# Designing a minibinder against GTP cyclohydrolase-2

The binder covers a surface of bacterial GTP cyclohydrolase-2 made of a helix face, neighbouring strands and flanking loops. It is a helical minibinder of 68 residues. All structures and binding effects here are computed estimates, still to be confirmed by experiment.

Target sequence: MEKNNLKIRERVEIPIRNAHRIGKIYTFDGFKNNEEHFAVRFEVEEKDKQSPLVRLHSECVTGDVFGSLRCDCGPQLNEAIETLSNLGGYILYLRQEGRGIGFAAKMDAYKQQDLGFDTYEANTSLGYPEDARDFSPAAEMLKALGLKRIRLLTNNPDKVSQLKSYGIEVDSMVPTGVYVCHSNRKYLETKQSQHNHKIKLSKESIE

Starting binder: MMSFEERIEALLRLEEIMQELMDDHLERFGLRNGNQNDDFVAVFIALVSTKIQLRMMREEVEIEKARQ

In silico complex, binder last:
Amino acid sequence: MEKNNLKIRERVEIPIRNAHRIGKIYTFDGFKNNEEHFAVRFEVEEKDKQSPLVRLHSECVTGDVFGSLRCDCGPQLNEAIETLSNLGGYILYLRQEGRGIGFAAKMDAYKQQDLGFDTYEANTSLGYPEDARDFSPAAEMLKALGLKRIRLLTNNPDKVSQLKSYGIEVDSMVPTGVYVCHSNRKYLETKQSQHNHKIKLSKESIE
Amino acid sequence: MMSFEERIEALLRLEEIMQELMDDHLERFGLRNGNQNDDFVAVFIALVSTKIQLRMMREEVEIEKARQ
Repeated sequence: MEKNNLKIRERVEIPIRNAHRIGKIYTFDGFKNNEEHFAVRFEVEEKDKQSPLVRLHSECVTGDVFGSLRCDCGPQLNEAIETLSNLGGYILYLRQEGRGIGFAAKMDAYKQQDLGFDTYEANTSLGYPEDARDFSPAAEMLKALGLKRIRLLTNNPDKVSQLKSYGIEVDSMVPTGVYVCHSNRKYLETKQSQHNHKIKLSKESIE
Repeated sequence: MMSFEERIEALLRLEEIMQELMDDHLERFGLRNGNQNDDFVAVFIALVSTKIQLRMMREEVEIEKARQ
């Protein structure tokens, strides 16, 4: 039986660009290695249903902050903010850059992609795991927020499986958008073919 | 193969249709009941995604002009 030692540290309201509602940022005490994952809450209606909408977003500094066109992270975060600020819910921002391998290693992998490797090949050629992410911090944050049952906004079944394994009830998996441009197409094609993600690349382009 | 302009036009048509469906649902049921319905949430997300894709396509045009 696990014990959740994570506690809410602070709550701060922050107006967010293009958000329909003011965001409330929750910080936490108790993460391993002094990690600083955080949650953004947009007000949730509490009358009819107890299963809030939740999005897990792994940090991607180049996409989230700098607007990199080499990945879909920025558009995915913008989608989450627009959606959840309108509908209510939570974004769990996970400081897990590079699918857990870190920012510098991610840049090494981009360099391999410049030499012709796909994202998966670039990681494995450098000796990194395909995906090093552990979503237990997300489960801990949900428990600290008092959320035992959620609806998860994701195309990644592994996020659902991991949250369930940590004792979170996931009532449904709601698919999210896929963002393709010439700069990130090879990355997304690898993601679709090698990770069983629910991503539709060719159909959107043709239709 | 669709031209860039044809893809933008298709996305604008899709946005319009999805917006009309969303507006009808909101009028009939309200946002509160809608966000508790996964199909409504999925349509809402698809609408947001279409708007973001349109922004990205327009940004790509501007980036391409800057490279000229």

Each mutant makes replacements in the current lead, initially the starting binder.

## The central patch and its borders

Problem: I only have budget for mutants that improve binding. Does D38V+V41Q+F44H qualify?

Solution: It doesn't; predicted binding falls sharply. Originally, D38 forms a salt bridge with target R151, while V41 and F44 rest against target L87. The mutant cannot be placed reliably, plausibly because it removes that charge pair and makes hydrophobic contacts polar.

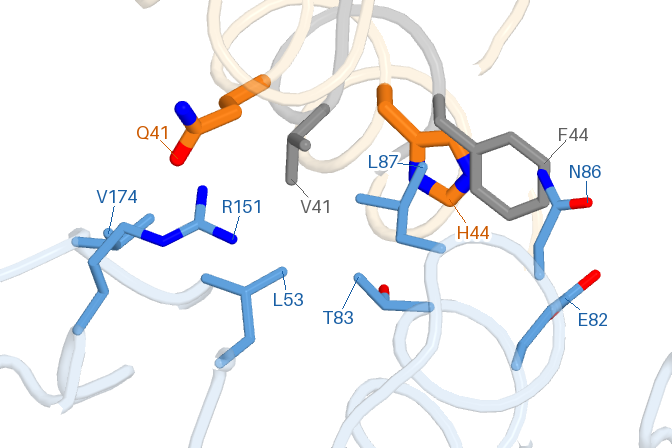
F44H and V41Q near target L53 and L87, with old side chains gray, new ones orange and target residues blue. In every panel, a dashed line is a polar contact in that particular model; the description keeps to bonds found in a majority of the models.

Problem: If you tried A10I+R32K+Q36D+I45E, what outcome would you anticipate?

Solution: A large predicted decline, with no dependable pose. The current lead's I45 nestles among target E79, T83, L153 and T176. Burying glutamate beside another acid is probably costly, though the other replacements may contribute.

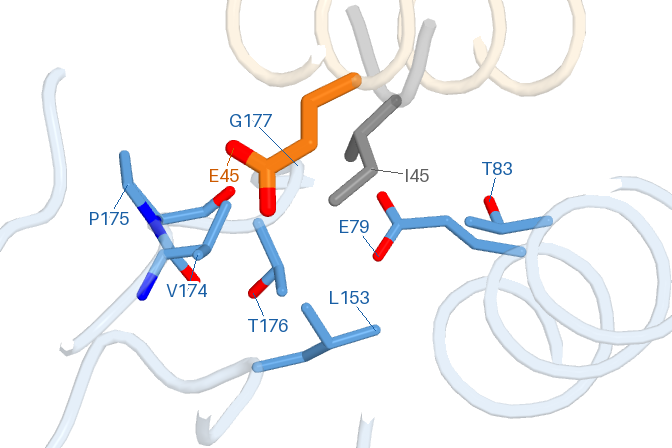
I45E, overlaid on the earlier pose, near target E79, T83 and L153.

Problem: Can I order M18I+Q36N+S49K without worrying about losing binding?

Solution: Yes, binding is expected to improve, and this becomes the current lead. Where Q36 only grazes the target, the shorter N36 hydrogen-bonds to target D48 and, through its backbone, R151. K49 gives up serine's hydrogen bond to target Y179 but lies against both that ring and G177. Position 18 makes no lasting contact. No single replacement can claim the gain.

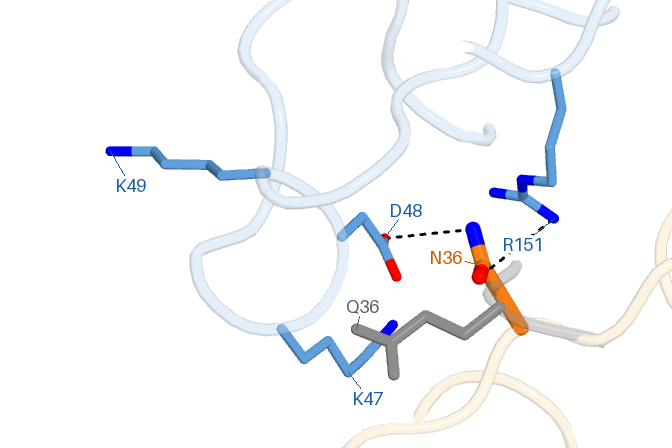
Q36N beside target D48 and R151.

Problem: Does K49R+I52A+R55I earn a place in a budget reserved for improvements?

Solution: It doesn't; computed binding drops steeply. R49 keeps lysine's partners, and R55 has little contact to lose. The likeliest cost is at position 52: isoleucine spans target P75, N78, E79 and Y179, whereas little alanine reaches only Y179.

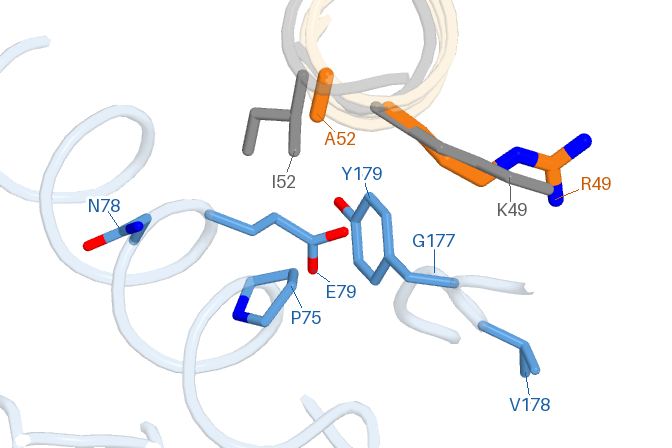
K49R and I52A near target P75, E79 and Y179.

Problem: What would you anticipate from R32H+D38N+F44M?

Solution: A predicted decline. Neutral N38 still hydrogen-bonds to target R151 and S172 but loses the salt bridge, and flexible M44 lacks the phenyl ring's contact with target T83. Either loss could matter. H32 merely brushes target K47.

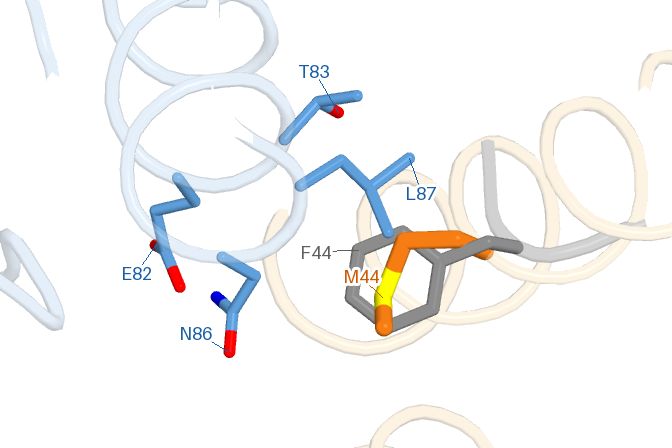
F44M beside target T83, N86 and L87.

## The second helix and the docking face

Problem: Can I order L14E+R32E+N35R+D39N without sacrificing binding?

Solution: Yes, modelled binding improves, making this the current lead. N35 hardly reaches the target, but the longer R35 lies against target V44 and L87, hydrogen-bonding to the L87 backbone and, through its own backbone, to R151. This may outweigh the like charges now close together: R35 with target R21, and E32 with target E45. Positions 14 and 39 remain off the interface.

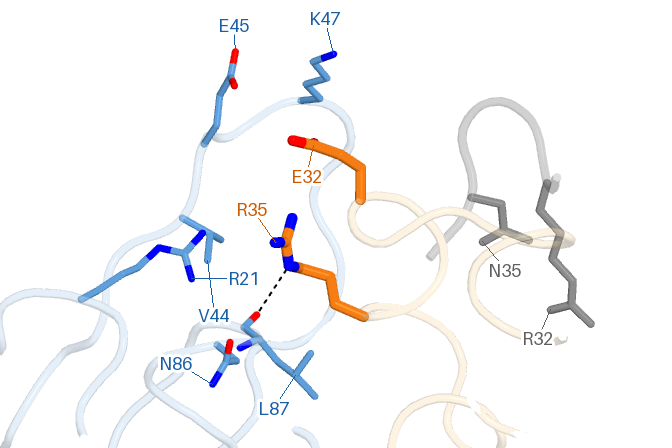
N35R and R32E near target V44, E45 and L87, with the old binder overlaid on the new pose.

Problem: I can only fund stronger binders. Does V48H+K49V+Q53M qualify?

Solution: It doesn't; predicted binding is far weaker, and no reliable pose emerges. In the current lead, V48 fits against target E79 and E82, while K49 and Q53 touch target Y179. Histidine may crowd the first site, and valine may fall short of the second.

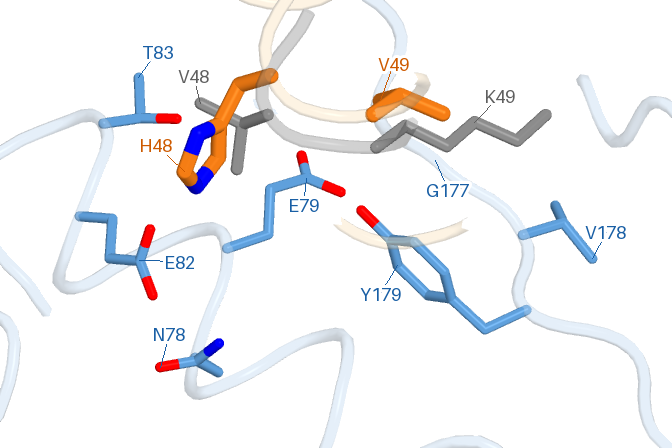
V48H and K49V near target E79, E82 and Y179.

Problem: If you tried R7Y+E59V+E64A, how would binding respond?

Solution: With a computed decline. R7 only skims target H182, and none of the new side chains steadily touches the target. The binder shifts and R35 loses target V44 and L87, but the contacts don't explain why.

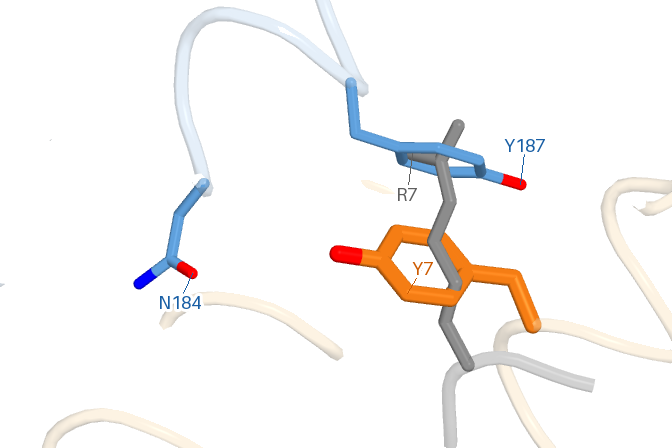
R7Y with target N184 and Y187, the old binder overlaid on the new pose.

Problem: Is E32R+R35W+F44L+M56F safe to order?

Solution: No, binding is predicted to plunge, leaving the pose uncertain. The mutant replaces R35 and F44, both against target L87, and M56, against target P75 and Y179. Reshaping both ends of this surface may spoil the fit, though no cause is isolated.

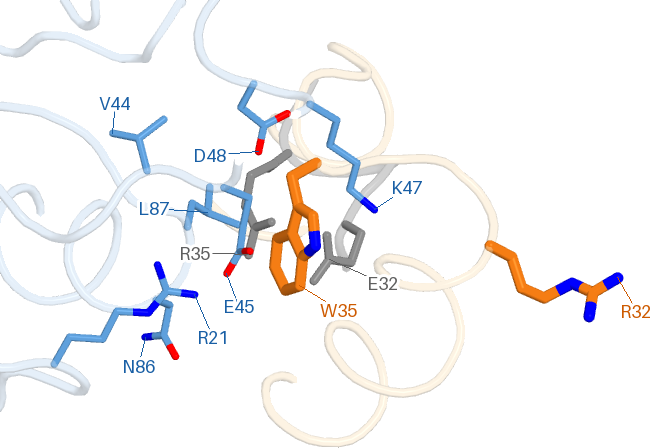
R35W and E32R near target V44, E45 and L87.

## The target helix and the long loop

Problem: What outcome would you expect from E32G+F44T+E60R?

Solution: A decline in modelled binding. Small T44 retains only target L87 among phenylalanine's partners. R60 abandons glutamate's site at target C181, H182 and S183 for E207. G32 removes a like-charge pairing, but glycine may also loosen its helix, and nearby R35 loses hydrogen bonds.

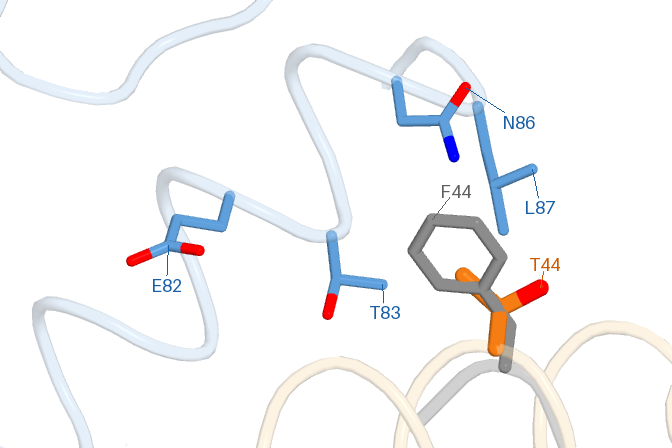
F44T beside target T83, N86 and L87.

Problem: My budget covers only gains. Does E32S+N36R+E60Y qualify?

Solution: It doesn't; predicted binding goes down and the pose moves. S32 gains a hydrogen bond to target K47, and position 36 switches from target Q50 to D48. However, Y60 scarcely meets target H182, whose backbone hydrogen-bonds to E60. That edge may suit a carboxylate better than a bulky ring.

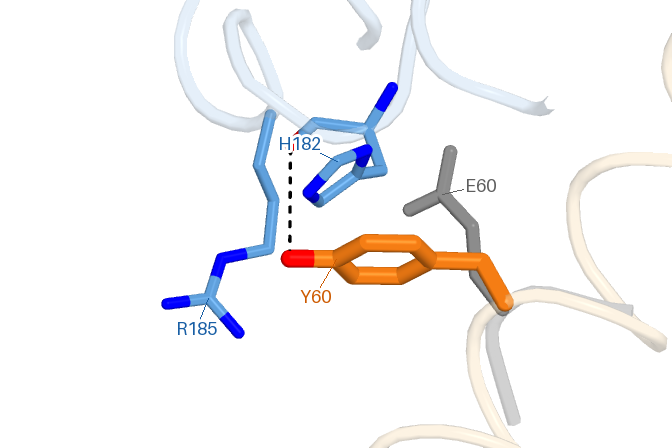
E60Y near target H182 and R185, with the old binder overlaid on the new pose.

Problem: Can I order V48R+K49Y+I52W and count on keeping binding?

Solution: No, a large drop is predicted. R48 gains a salt bridge to target E82, and Y49 a hydrogen bond to the target V178 backbone. Yet positions 48 and 52 both lose target E79, while Q53 and M56 leave target Y179. The larger side chains may prop the helix away from the surface.

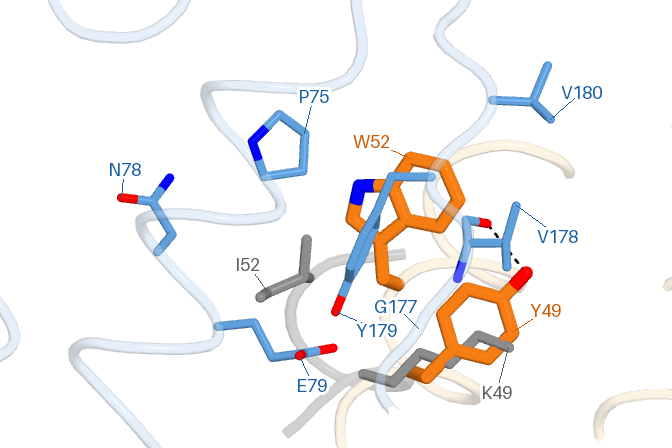
K49Y and I52W near target P75, V178 and Y179.

Problem: If I pay only for better binding, does R35Q+F44W+K49F make the cut?

Solution: It doesn't; computed binding is much weaker. Q35 trades arginine's hold on target V44 and the L87 backbone for a hydrogen bond to target E46. W44 and F49 keep their predecessors' partners, so the contacts hardly account for so large a fall.

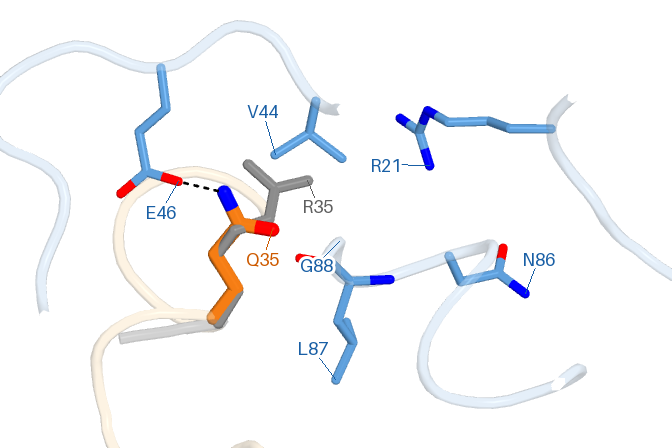
R35Q near target V44, E46 and L87.

Problem: If you tried N33R+F44Y+V61A, what would you anticipate?

Solution: A predicted improvement, which gives a new current lead. Y44 preserves the ring's contacts with target T83, N86 and L87 and adds hydrogen bonds to target E82 and N86. Q53 also gains one to the target V180 backbone. Positions 33 and 61 make no lasting contact, so tyrosine's hydroxyl is a plausible contributor, although it is not tested alone.

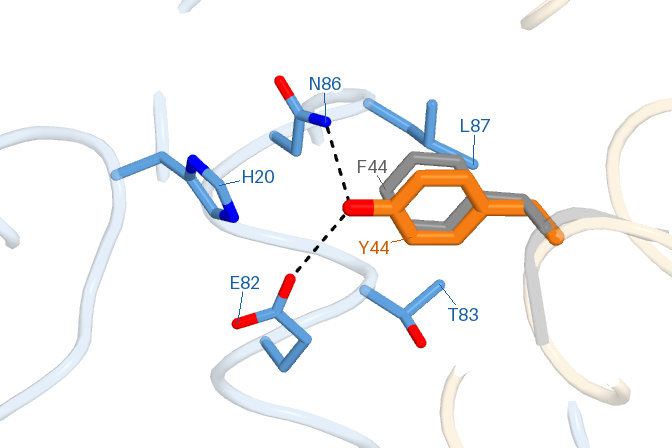
F44Y beside target E82, N86 and L87.

## The rim and the centre

Problem: Can I order F4Q+L31Y+E32K without risking binding?

Solution: Yes, binding is expected to hold about steady, and the current lead stays. Y31 settles against target N86 and L87, which leucine only brushes, while Q4 loses phenylalanine's contact with target H182. K32 has no regular partner. These effects may cancel or simply be minor.

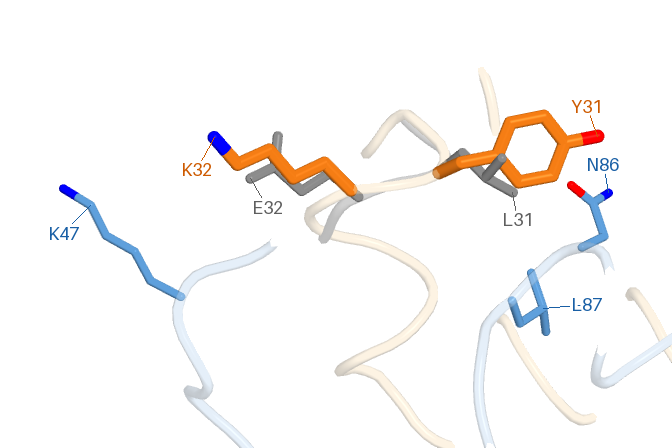
L31Y and E32K near target K47, N86 and L87.

Problem: With money only for improvements, should I include F4N+F40W+I52M+E60K?

Solution: No; modelled binding goes down. W40 rests more fully on target L87, but positions 4 and 60 leave target H182. In the shifted pose, K49, M52 and M56 all lose target Y179, suggesting a poorer grip on that loop.

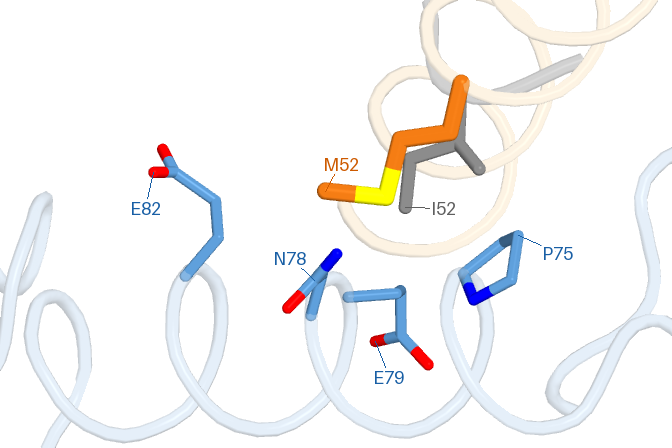
I52M near target P75, N78 and E79, with the old binder overlaid on the new pose.

Problem: What would L31A+Y44A+Q53G do to binding?

Solution: It brings a steep predicted decline. A44 loses tyrosine's hydrogen bonds and nearly all its packing, G53 releases target Y179 and V180, and A31 falls out of reach. Trimming these side chains probably leaves the interface underfilled.

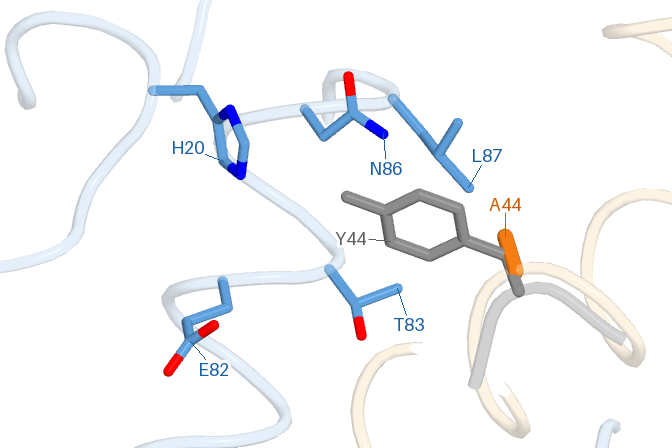
Y44A beside target E82, N86 and L87.

## The whole interface

The best design carries L14E+M18I+R32E+N33R+N35R+Q36N+D39N+F44Y+S49K+V61A. It is predicted to bind far better than the starting binder, with a confidently modelled interface.

Final binder: MMSFEERIEALLREEEIIQELMDDHLERFGLERGRNNDNFVAVYIALVKTKIQLRMMREEAEIEKARQ

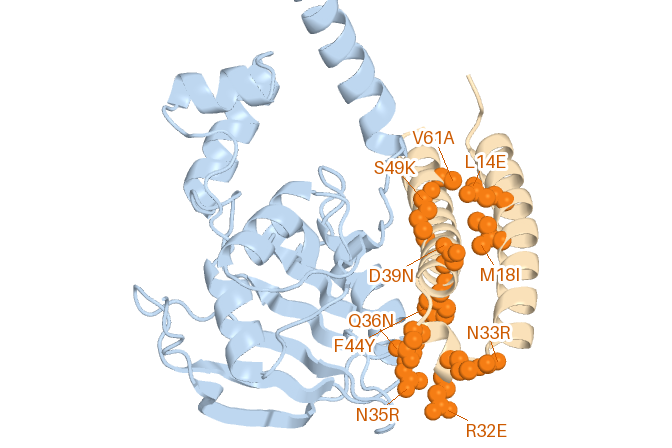
The final complex, with the target pale blue, the binder pale orange and side chains that differ from the start as orange spheres.

The predictions favor a third helix with a closely fitted hydrophobic stripe: V41 against target L53 and L87, I45 and V48 along the target helix, and I52 and M56 against target P75 and Y179. At position 44 they favor tyrosine, which combines ring packing with hydrogen bonding.

Around that stripe, they favor polar side chains with suitable reach: R35 at the target L87 backbone, N36 by target Q50, acidic D38 opposite target R151, K49 and Q53 along target Y179, and E60 at the target H182 backbone.

Because replacements always come in groups, these preferences are inferences. With that caution, the predictions argue against polar residues at binder positions 41 and 45, removing the acids at 38 and 60, shrinking 44 or 52, and crowding 48, 49 and 52 with bulkier side chains, even when these add new contacts.